Side-chain swaps in a nanobody directed at a phage tail assembly protein

A proline, the second of an adjacent pair, marks the start of a helix in the binding site of the target, a phage tail assembly protein from bacteria. The site also included other helices, a strand and loops, and mixed nonpolar side chains with acidic and basic ones.

Target sequence: MEIKLSKEIEFEGKKYAELAIDLDELTGRDLVDAGVEASAITGRPVTDIDKTYQTCVAAKAAKVPPDMLFTLPARDFAKITSRVQNFLLSD

Starting nanobody: DVQLVESGGGLVQPGGSLRLSCAASESISGISLLAWYRQGPGEQRELVAVINNKGNAAYADSVKGRFTISRDNAKNMVYLLMSNLRPEDTAVYYCNRHEISPWGQGTQVTVSS

In silico complex, binder last:
């Protein structure tokens, strides 16, 4: 899916106006690895409803660092993490 | 993009230890997540260990308790201390920044009696 950001953001010298988040291209390995990465951020085990986990999953799909996603406007961040949650929990 | 160069691999016996090193071409102090991955023959590359810029580390279940990731921001180095090595740890090991940096050539670790 492609998500148009509510405003252009700059992260580490690169500008973003939209993100391509291709969740269907991820493997089970990607989801497991995202959990390990999110645990390093939170300092605790994570679950499918943790925003940090959802952020790490989205980051893998978008091929950006999770730190970039944490800098997004709150509405954009909420939209992205909600879609990841739906992907993980819905059939 | 920061270049990451892996070294320190080799042939070890089961139960042995190795320390892998990852040298960065630029400062890593601003990079939040740095990680070690491994890839066995015909397998998908898998995350082994990750460390954030505050020193918090996390590990894949397969290596938890045996491997230790660390980073030295002053030296632009990331390390993986591998202990109690098993034949299933045999792989090419890679250092990367959340899979978005170019992959290096990796360093081969072979655990065999």
């Amino acid at each position: 899916m492609e998500i148009k950001l509510s405003k252009e953001i700059e992260f580490e010298g690169k500008k973003y106006a939209e993100l391509a988040i291709d969740l269907d291209e991820l493997t089970g390995r990607d989801l497991v690895d995202a959990g390990v990465e999110a645990s390093a951020i939170t300092g605790r085990p994570v679950t499918d409803i943790d925003k940090t986990y959802q952020t790490c999953v989205a980051a893998k799909a978008a091929k950006v660092p999770p730190d970039m996603l944490f800098t997004l406007p709150a509405r954009d961040f909420a939209k992205i993490t909600s879609r990841v949650q739906n992907f993980l929990l819905s059939d | 993009d920061v270049q990451l160069v892996e070294s320190g691999g080799g042939l070890v016996q089961p139960g042995g230890s190795l320390r892998l090193s990852c040298a960065a071409s630029e400062s890593i102090s601003g990079i939040s997540l740095l990680a070690w991955y491994r890839q066995g023959p015909g397998e998908q590359r898998e995350l082994v260990a990750v460390i954030n810029n505050k020193g918090n580390a996390a590990y894949a279940d397969s290596v938890k308790g045996r491997f230790t990731i660390s980073r030295d921001n002053a030296k632009n180095m990331v390390y993986l201390l591998m202990s109690n090595l098993r034949p299933e740890d045999t792989a090419v090991y890679y250092c990367n920044r959340h899979e978005i940096s170019p992959w290096g050539q990796g360093t081969q670790v072979t655990v065999s009696s």

All structures were predictions, and candidates were ranked on their modelled interfaces without any laboratory test. Each candidate was built from and compared with the parent, the best design up to that point. Swapped residues belong to the nanobody and their contact partners to the target. Numbering is sequential along each chain and follows no antibody scheme.

1. Leu33 in CDR1, which rested against target Ile41 and Pro66, was changed to Val. The candidate ranked lower. Val kept the Ile41 contact but lost Pro66, suggesting that it was too short for this nonpolar patch.

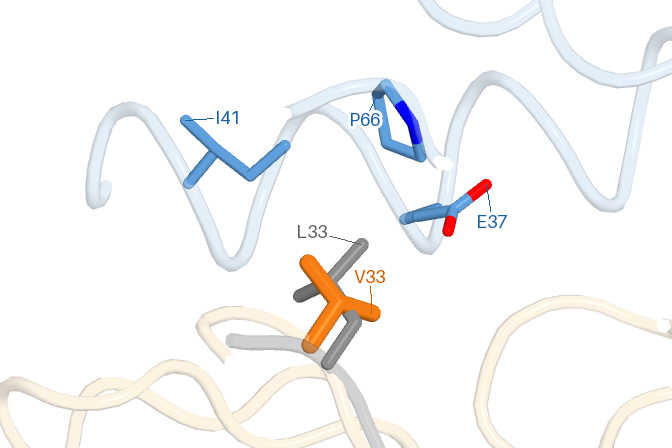
Leu33 to Val near target Glu37, Ile41 and Pro66, with the old side chain gray, the new one orange and target residues blue. The close-ups each come from a single predicted structure, whose polar contacts are dashed; the text counts only contacts that most of the models share.

2. Gly30 to Pro, Ser32 to Leu, Asn56 to Asp and Ala58 to Phe were combined. Ser32 had hydrogen-bonded to Asp67 and Ala58 had lain against Val36, Ser39 and Ala40, while the others were peripheral. The set ranked lower. Leu32 reached Ile41 and Phe70, but Phe58 traded Val36 for Gly43 and Asp56 had no stable partner. No single swap could be blamed.

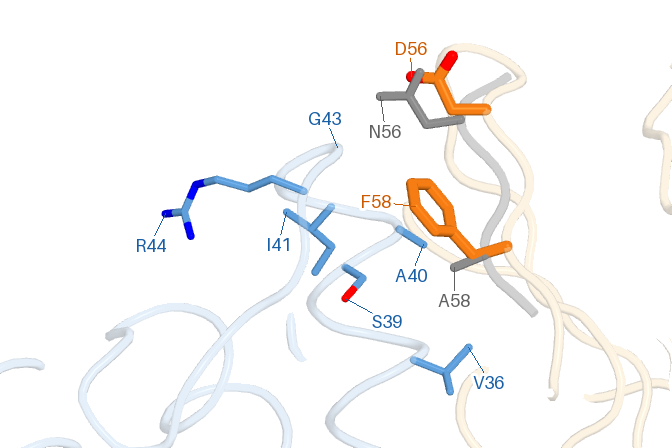
Ala58 to Phe and Asn56 to Asp near target Val36, Ser39, Ala40 and Gly43.

3. This candidate carried Val50 to Asp, Asn56 to Gly, Glu99 to Gln and Ile100 to Pro. Val50 had covered Val36, Glu37 and Ala40, Asn56 had grazed the target, Glu99 had paired with Lys60, and Ile100 had touched Pro65. It ranked below the parent. The Lys60 salt bridge disappeared and Asp50 brought negative charge beside Glu37, either of which may have been costly.

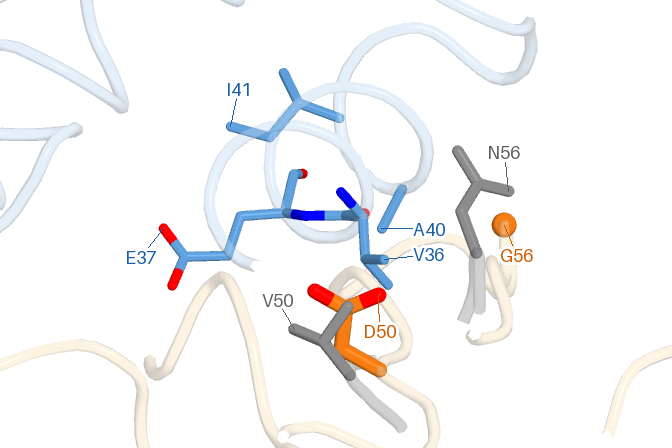
Val50 to Asp and Asn56 to Gly near target Val36, Glu37 and Ala40.

4. Leu33, the contact for Ile41 and Pro66, was swapped to Met. The ranking was essentially unchanged, and the parent was retained. Met touched Glu37 and Ile41. Since it also gave up Pro66, sufficient nonpolar bulk probably mattered more here than that particular contact.

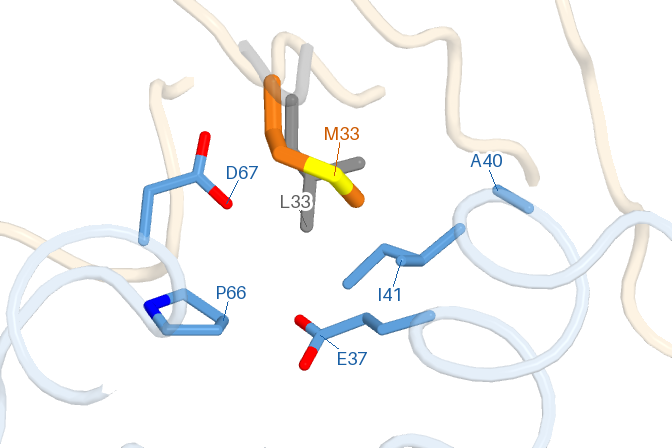
Leu33 to Met near target Glu37, Ile41 and Pro66.

5. Ser32 to Leu was tested alone, replacing the CDR1 residue that hydrogen-bonded to Asp67. The candidate ranked far higher and became the parent. Leu nestled against Ile41, Asp67 and Phe70 while hydrogen-bonding to Asp67 through its backbone, and nanobody Arg97 gained a salt bridge to Asp67. Burying nonpolar surface while keeping a polar link was the likely benefit. Candidate 2 had therefore probably been held back by its other swaps.

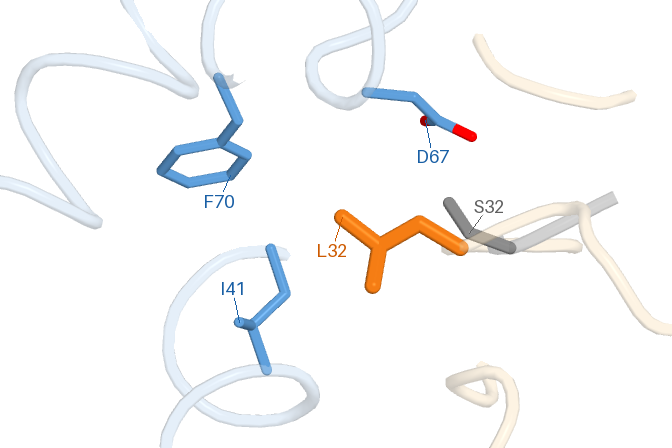
Ser32 to Leu near target Ile41, Asp67 and Phe70.

6. Ile31, which only brushed Asp67, was changed to Asn. A lower ranking followed. Asn remained at the fringe, near Glu12 and Asp67, so the contacts offered no explanation.

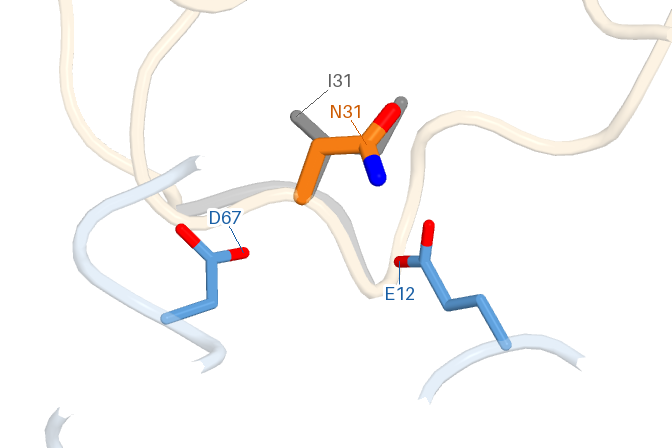
Ile31 to Asn near target Glu12 and Asp67.

7. Ile31 to Asn was joined by Leu32 to His, Val50 to Leu and Ala57 to Asp. Leu32 had occupied the Ile41 and Phe70 patch and Val50 had met Val36, Glu37 and Ala40, whereas Ile31 and Ala57 hardly made contact. The candidate ranked far lower, and its position on the target could not be modelled reliably. Putting polar His in the nonpolar patch was one possible cause.

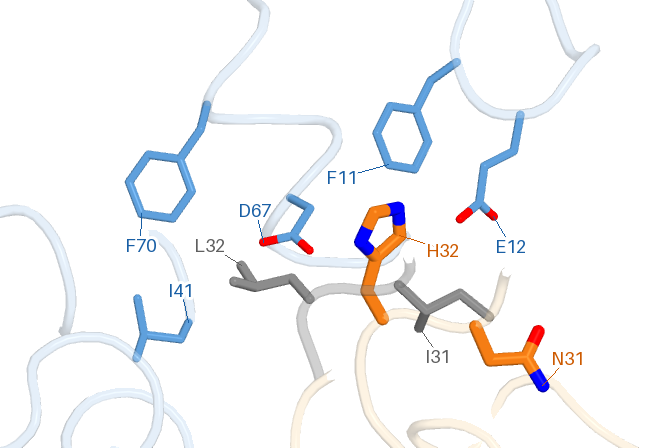
Leu32 to His and Ile31 to Asn near target Glu12, Ile41, Asp67 and Phe70.

8. Ala57 in CDR2, in marginal contact with Ala40, was swapped to Tyr. This ranked lower. The aromatic ring found no new partner, and the reason for the decline was unclear.

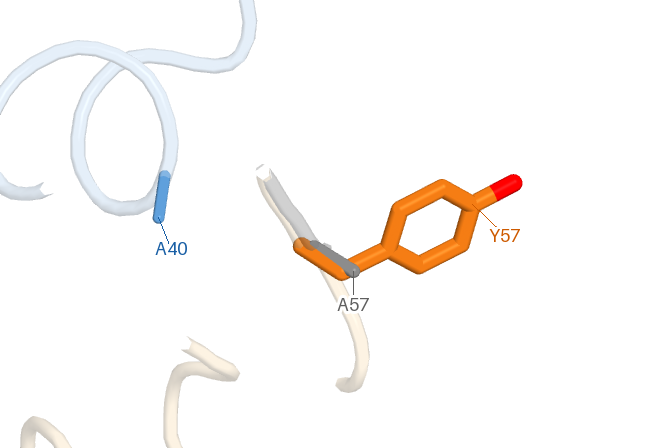
Ala57 to Tyr near target Ala40.

9. The swaps were Leu32 to Arg, Leu33 to Ile, Arg97 to Met and His98 to Tyr. In the parent, both leucines touched Ile41, Arg97 bridged to Glu12 and Asp67, and His98 hydrogen-bonded to Glu37. The result ranked far lower and gave no trustworthy binding geometry. Charging position 32 while removing the charge at 97 plausibly mismatched both surfaces.

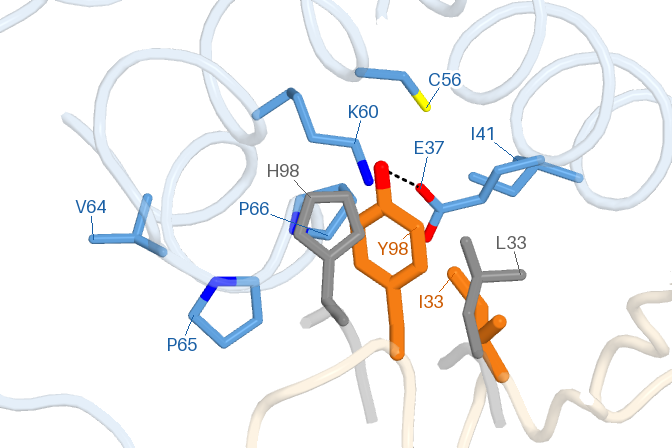
His98 to Tyr and Leu33 to Ile near target Glu37, Ile41, Pro65 and Pro66.

10. Gly30 to Arg, Leu32 to Ile, Ala58 to Tyr and Tyr59 to Gln were made together. Leu32 had contacted Ile41, Asp67 and Phe70, Ala58 had contacted Val36 and Ala40, and the others sat at the rim. The candidate ranked far below the parent. Ile32 kept the same partners, while Tyr58 left Val36 and hydrogen-bonded to the backbone of Gly43 and Arg44. Those bonds evidently did not compensate, perhaps because the ring fitted poorly against the helix.

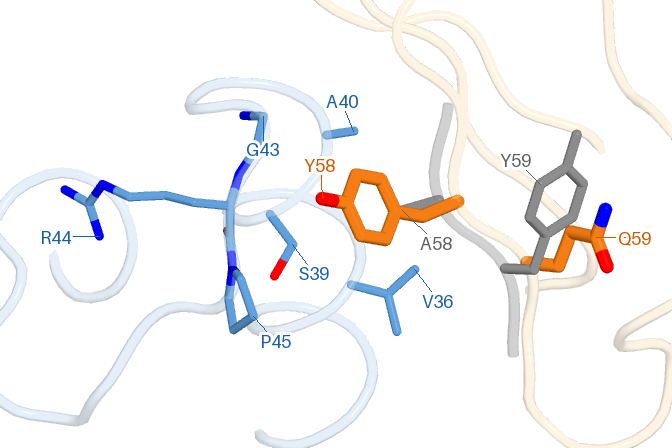
Ala58 to Tyr and Tyr59 to Gln near target Val36, Ala40, Gly43 and Arg44.

11. Val50 to Trp and Ala58 to Tyr altered residues facing Val36 and Ala40, while His98 to Asn and Ile100 to Leu altered residues touching Pro65. The combination ranked far lower. Its placement was uncertain, so crowding of the helix by the aromatic side chains remained a conjecture.

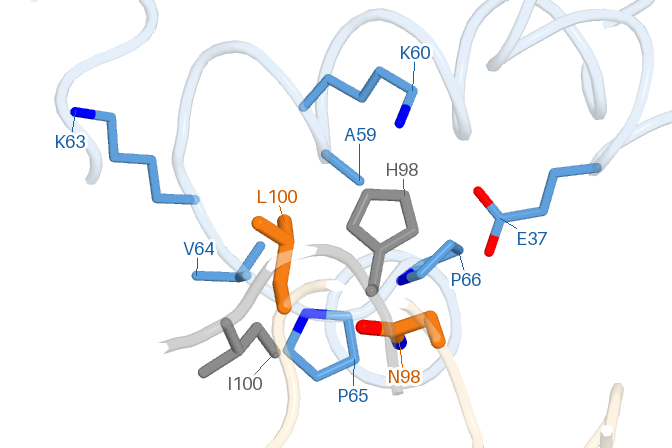
His98 to Asn and Ile100 to Leu near target Glu37, Pro65 and Pro66.

12. Leu32 to Lys and Ala58 to Arg changed the residues lying on Ile41 and Phe70 and on Val36 and Ala40, respectively. The ranking was far lower. Lys32 lost Phe70 and formed no salt bridge with Asp67. Arg58 lost Val36 but hydrogen-bonded to the backbone of Ser39 and Gly43. Long, charged side chains seemed poor substitutes for compact nonpolar ones.

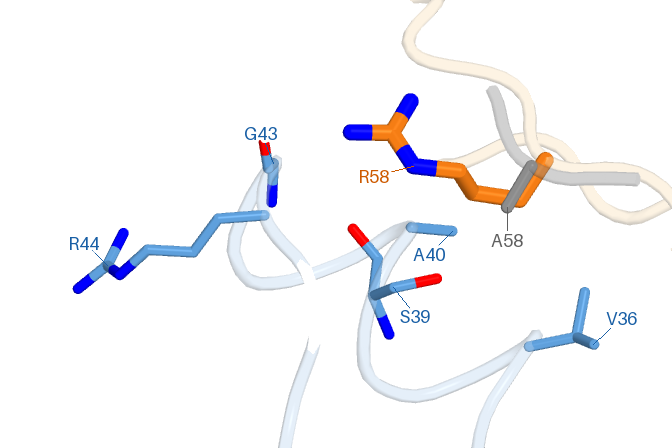
Ala58 to Arg near target Val36, Ser39, Ala40 and Gly43.

13. Ile31 to Lys was paired with Arg97 to Val. Ile31 had skimmed Asp67, and Arg97 had touched Pro65 and formed salt bridges with Glu12 and Asp67. The pair ranked lower. Lys31 took over the bridge to Glu12, but Val97 had no lasting contact, so the new charge probably replaced only part of the arginine's role.

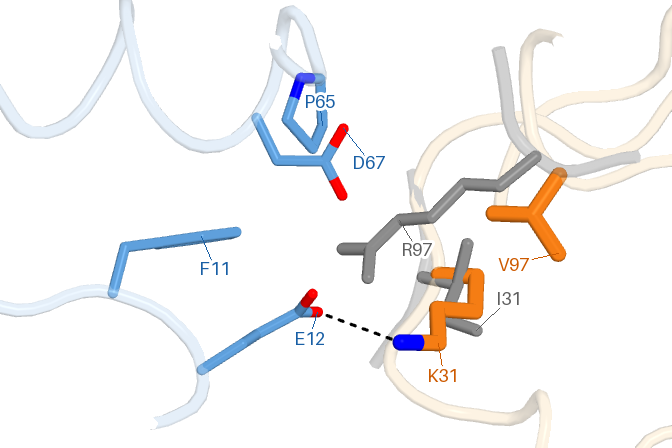
Arg97 to Val and Ile31 to Lys near target Glu12, Pro65 and Asp67.

14. Ile31 to Phe accompanied His98 to Thr. Ile31 had been peripheral, while His98 had hydrogen-bonded to Glu37 and touched Ala59, Pro65 and Pro66. The candidate ranked higher, and both swaps were carried forward. Phe31 stayed peripheral and Thr98 touched only Glu37, but nanobody framework residues Tyr37 and Gln44 gained hydrogen bonds to target Glu37 and Thr27, respectively. The nanobody may have settled differently, although neither swap was isolated.

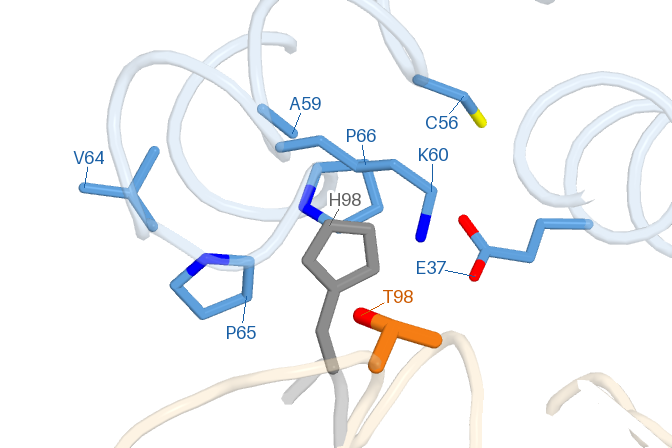
His98 to Thr near target Glu37, Ala59, Pro65 and Pro66.

15. Phe31 to Ala, Leu32 to Met, Leu33 to Pro and Ala57 to Leu were introduced. Both leucines had pressed on Ile41, and the other residues had scarcely met the target. This candidate ranked far lower, with no dependable model of the complex. Proline restricts the backbone and may have distorted CDR1.

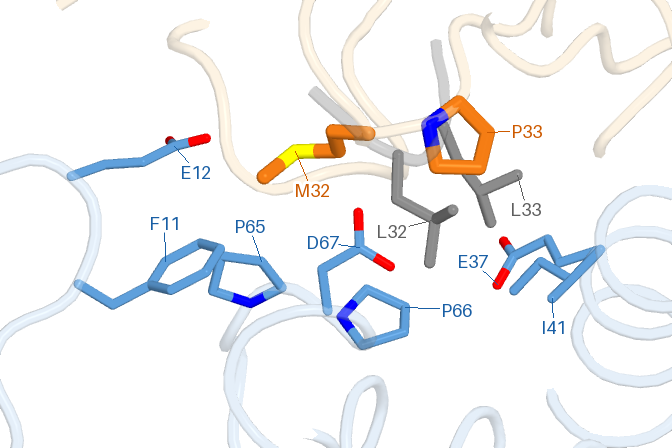
Leu32 to Met and Leu33 to Pro near target Glu37, Ile41, Pro66 and Asp67.

16. Phe31 to Ile, a reversion, came with Asn52 to Ser, Asn56 to Ile and Thr98 to Asn. Asn52 had hydrogen-bonded to the Ala40 backbone, Thr98 had touched Glu37, and Phe31 and Asn56 had been marginal. The candidate ranked higher and replaced the parent. Ser52 preserved the hydrogen bond, Ile56 settled on Ala40 and Gly43, and Asn98 met Pro65 and Pro66. This added packing may have outweighed the loss of the framework bonds gained in candidate 14, but the credit could not be divided.

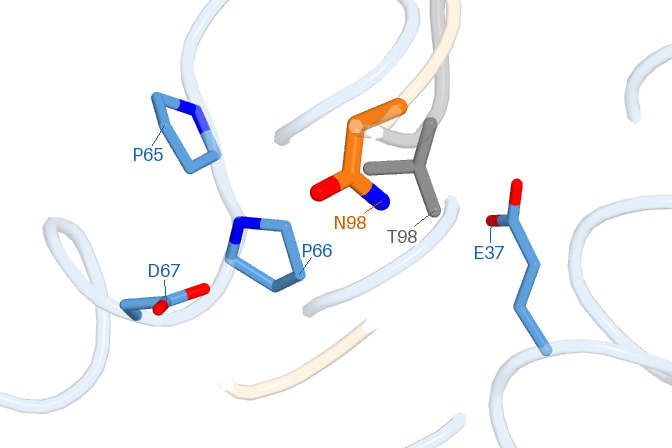
Thr98 to Asn near target Glu37, Pro65 and Pro66.

17. Leu33 to Val, Ile56 to Glu, Arg97 to Lys and Ile100 to Val were combined. Leu33 had touched Glu37 and Ile41, Ile56 had covered Ala40 and Gly43, Arg97 had bridged Glu12 and Asp67, and Ile100 had lain along Lys63, Val64 and Pro65. The set ranked far lower. Val100 kept its partners, but Val33 lost Glu37, Glu56 lost Ala40, and Lys97 held only Glu12. Nanobody Leu32 also lost its backbone bond, so several losses probably added up.

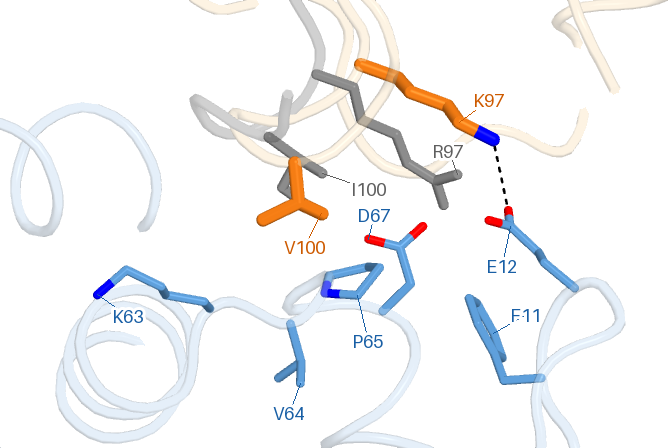
Ile100 to Val and Arg97 to Lys near target Glu12, Lys63, Pro65 and Asp67.

18. Leu32 to Val and Ala58 to Tyr replaced a contact for Ile41, Asp67 and Phe70 and a contact for Val36 and Ala40. The candidate ranked far lower. Both positions kept their partners and Tyr58 added Ser39, so contacts alone did not explain the result. Val may have filled its patch less well, or Tyr may have been too bulky.

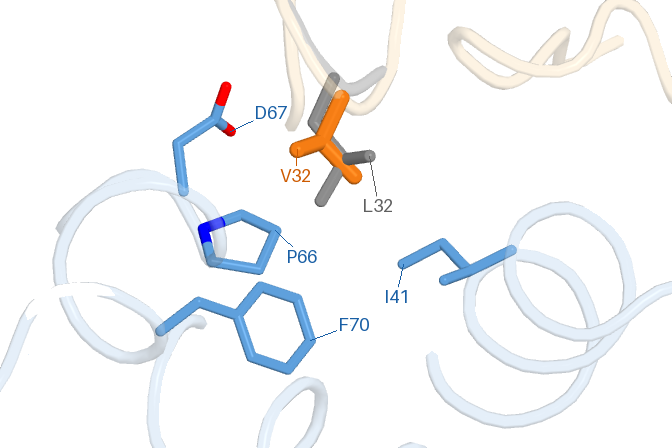
Leu32 to Val near target Ile41, Asp67 and Phe70.

19. Ile28 to Leu, Leu32 to Ser, Asn98 to Ile and Ile100 to Ser were made together. Ile28 had no regular partner, Leu32 had covered Ile41 and Phe70, Asn98 had touched both prolines, and Ile100 had lined the Lys63 to Pro65 loop. The ranking fell far below the parent's. Ser32 kept only the backbone bond to Asp67, Ile98 traded Pro65 for Glu37, and Ser100 disengaged. Lost nonpolar packing was the likely cause, consistent with candidate 5.

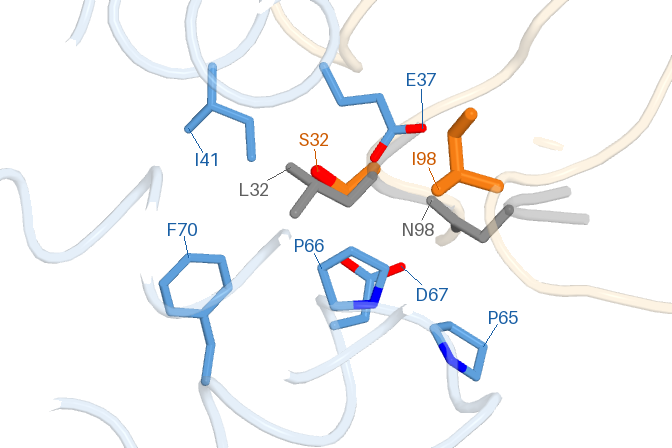
Leu32 to Ser and Asn98 to Ile near target Glu37, Ile41, Pro66 and Phe70.

Candidate 16 was the best overall, ranking far higher than the start with a confidently predicted interface. Its net swaps were Ser32 to Leu, Asn52 to Ser, Asn56 to Ile and His98 to Asn.

Final nanobody: DVQLVESGGGLVQPGGSLRLSCAASESISGILLLAWYRQGPGEQRELVAVISNKGIAAYADSVKGRFTISRDNAKNMVYLLMSNLRPEDTAVYYCNRNEISPWGQGTQVTVSS

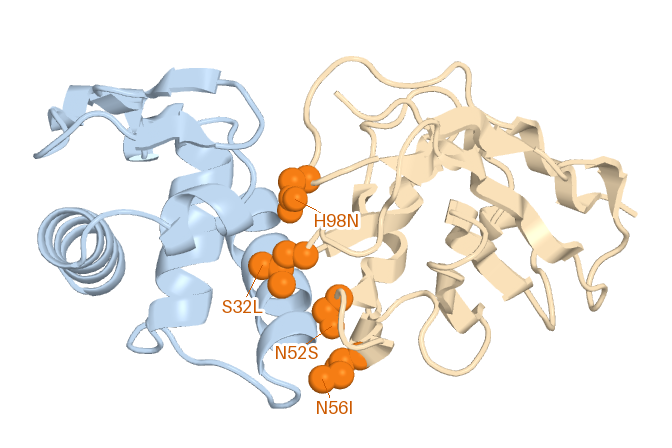
The final complex, with the target pale blue, the nanobody pale orange and side chains that differ from the start as orange spheres.

The predictions most clearly favored Leu at nanobody position 32, against target Ile41 and Phe70, with a backbone bond to Asp67. Beside it, position 33 suited Leu or Met better than Val. The target helix bearing Val36 and Ala40 was covered by nonpolar Leu47, Val50, Ile56 and Ala58, with Ser52 bonding to its backbone. In CDR3, Arg97 paired with target Glu12 and Asp67, Asn98 and Ile100 lay against the proline segment, and Glu99 paired with Lys60 despite nearby target acids. Support for these CDR2 and CDR3 choices came only from contacts and combined swaps.

The predictions disfavored Asn at 31 and Tyr at 57 individually. They also disfavored combinations that replaced Leu32 or Arg97, enlarged Ala58, or put acids at 50 or 56. Overall, this target appeared to favor closely fitting nonpolar side chains and retained salt bridges over extra bulk or added hydrogen bonds at the edge.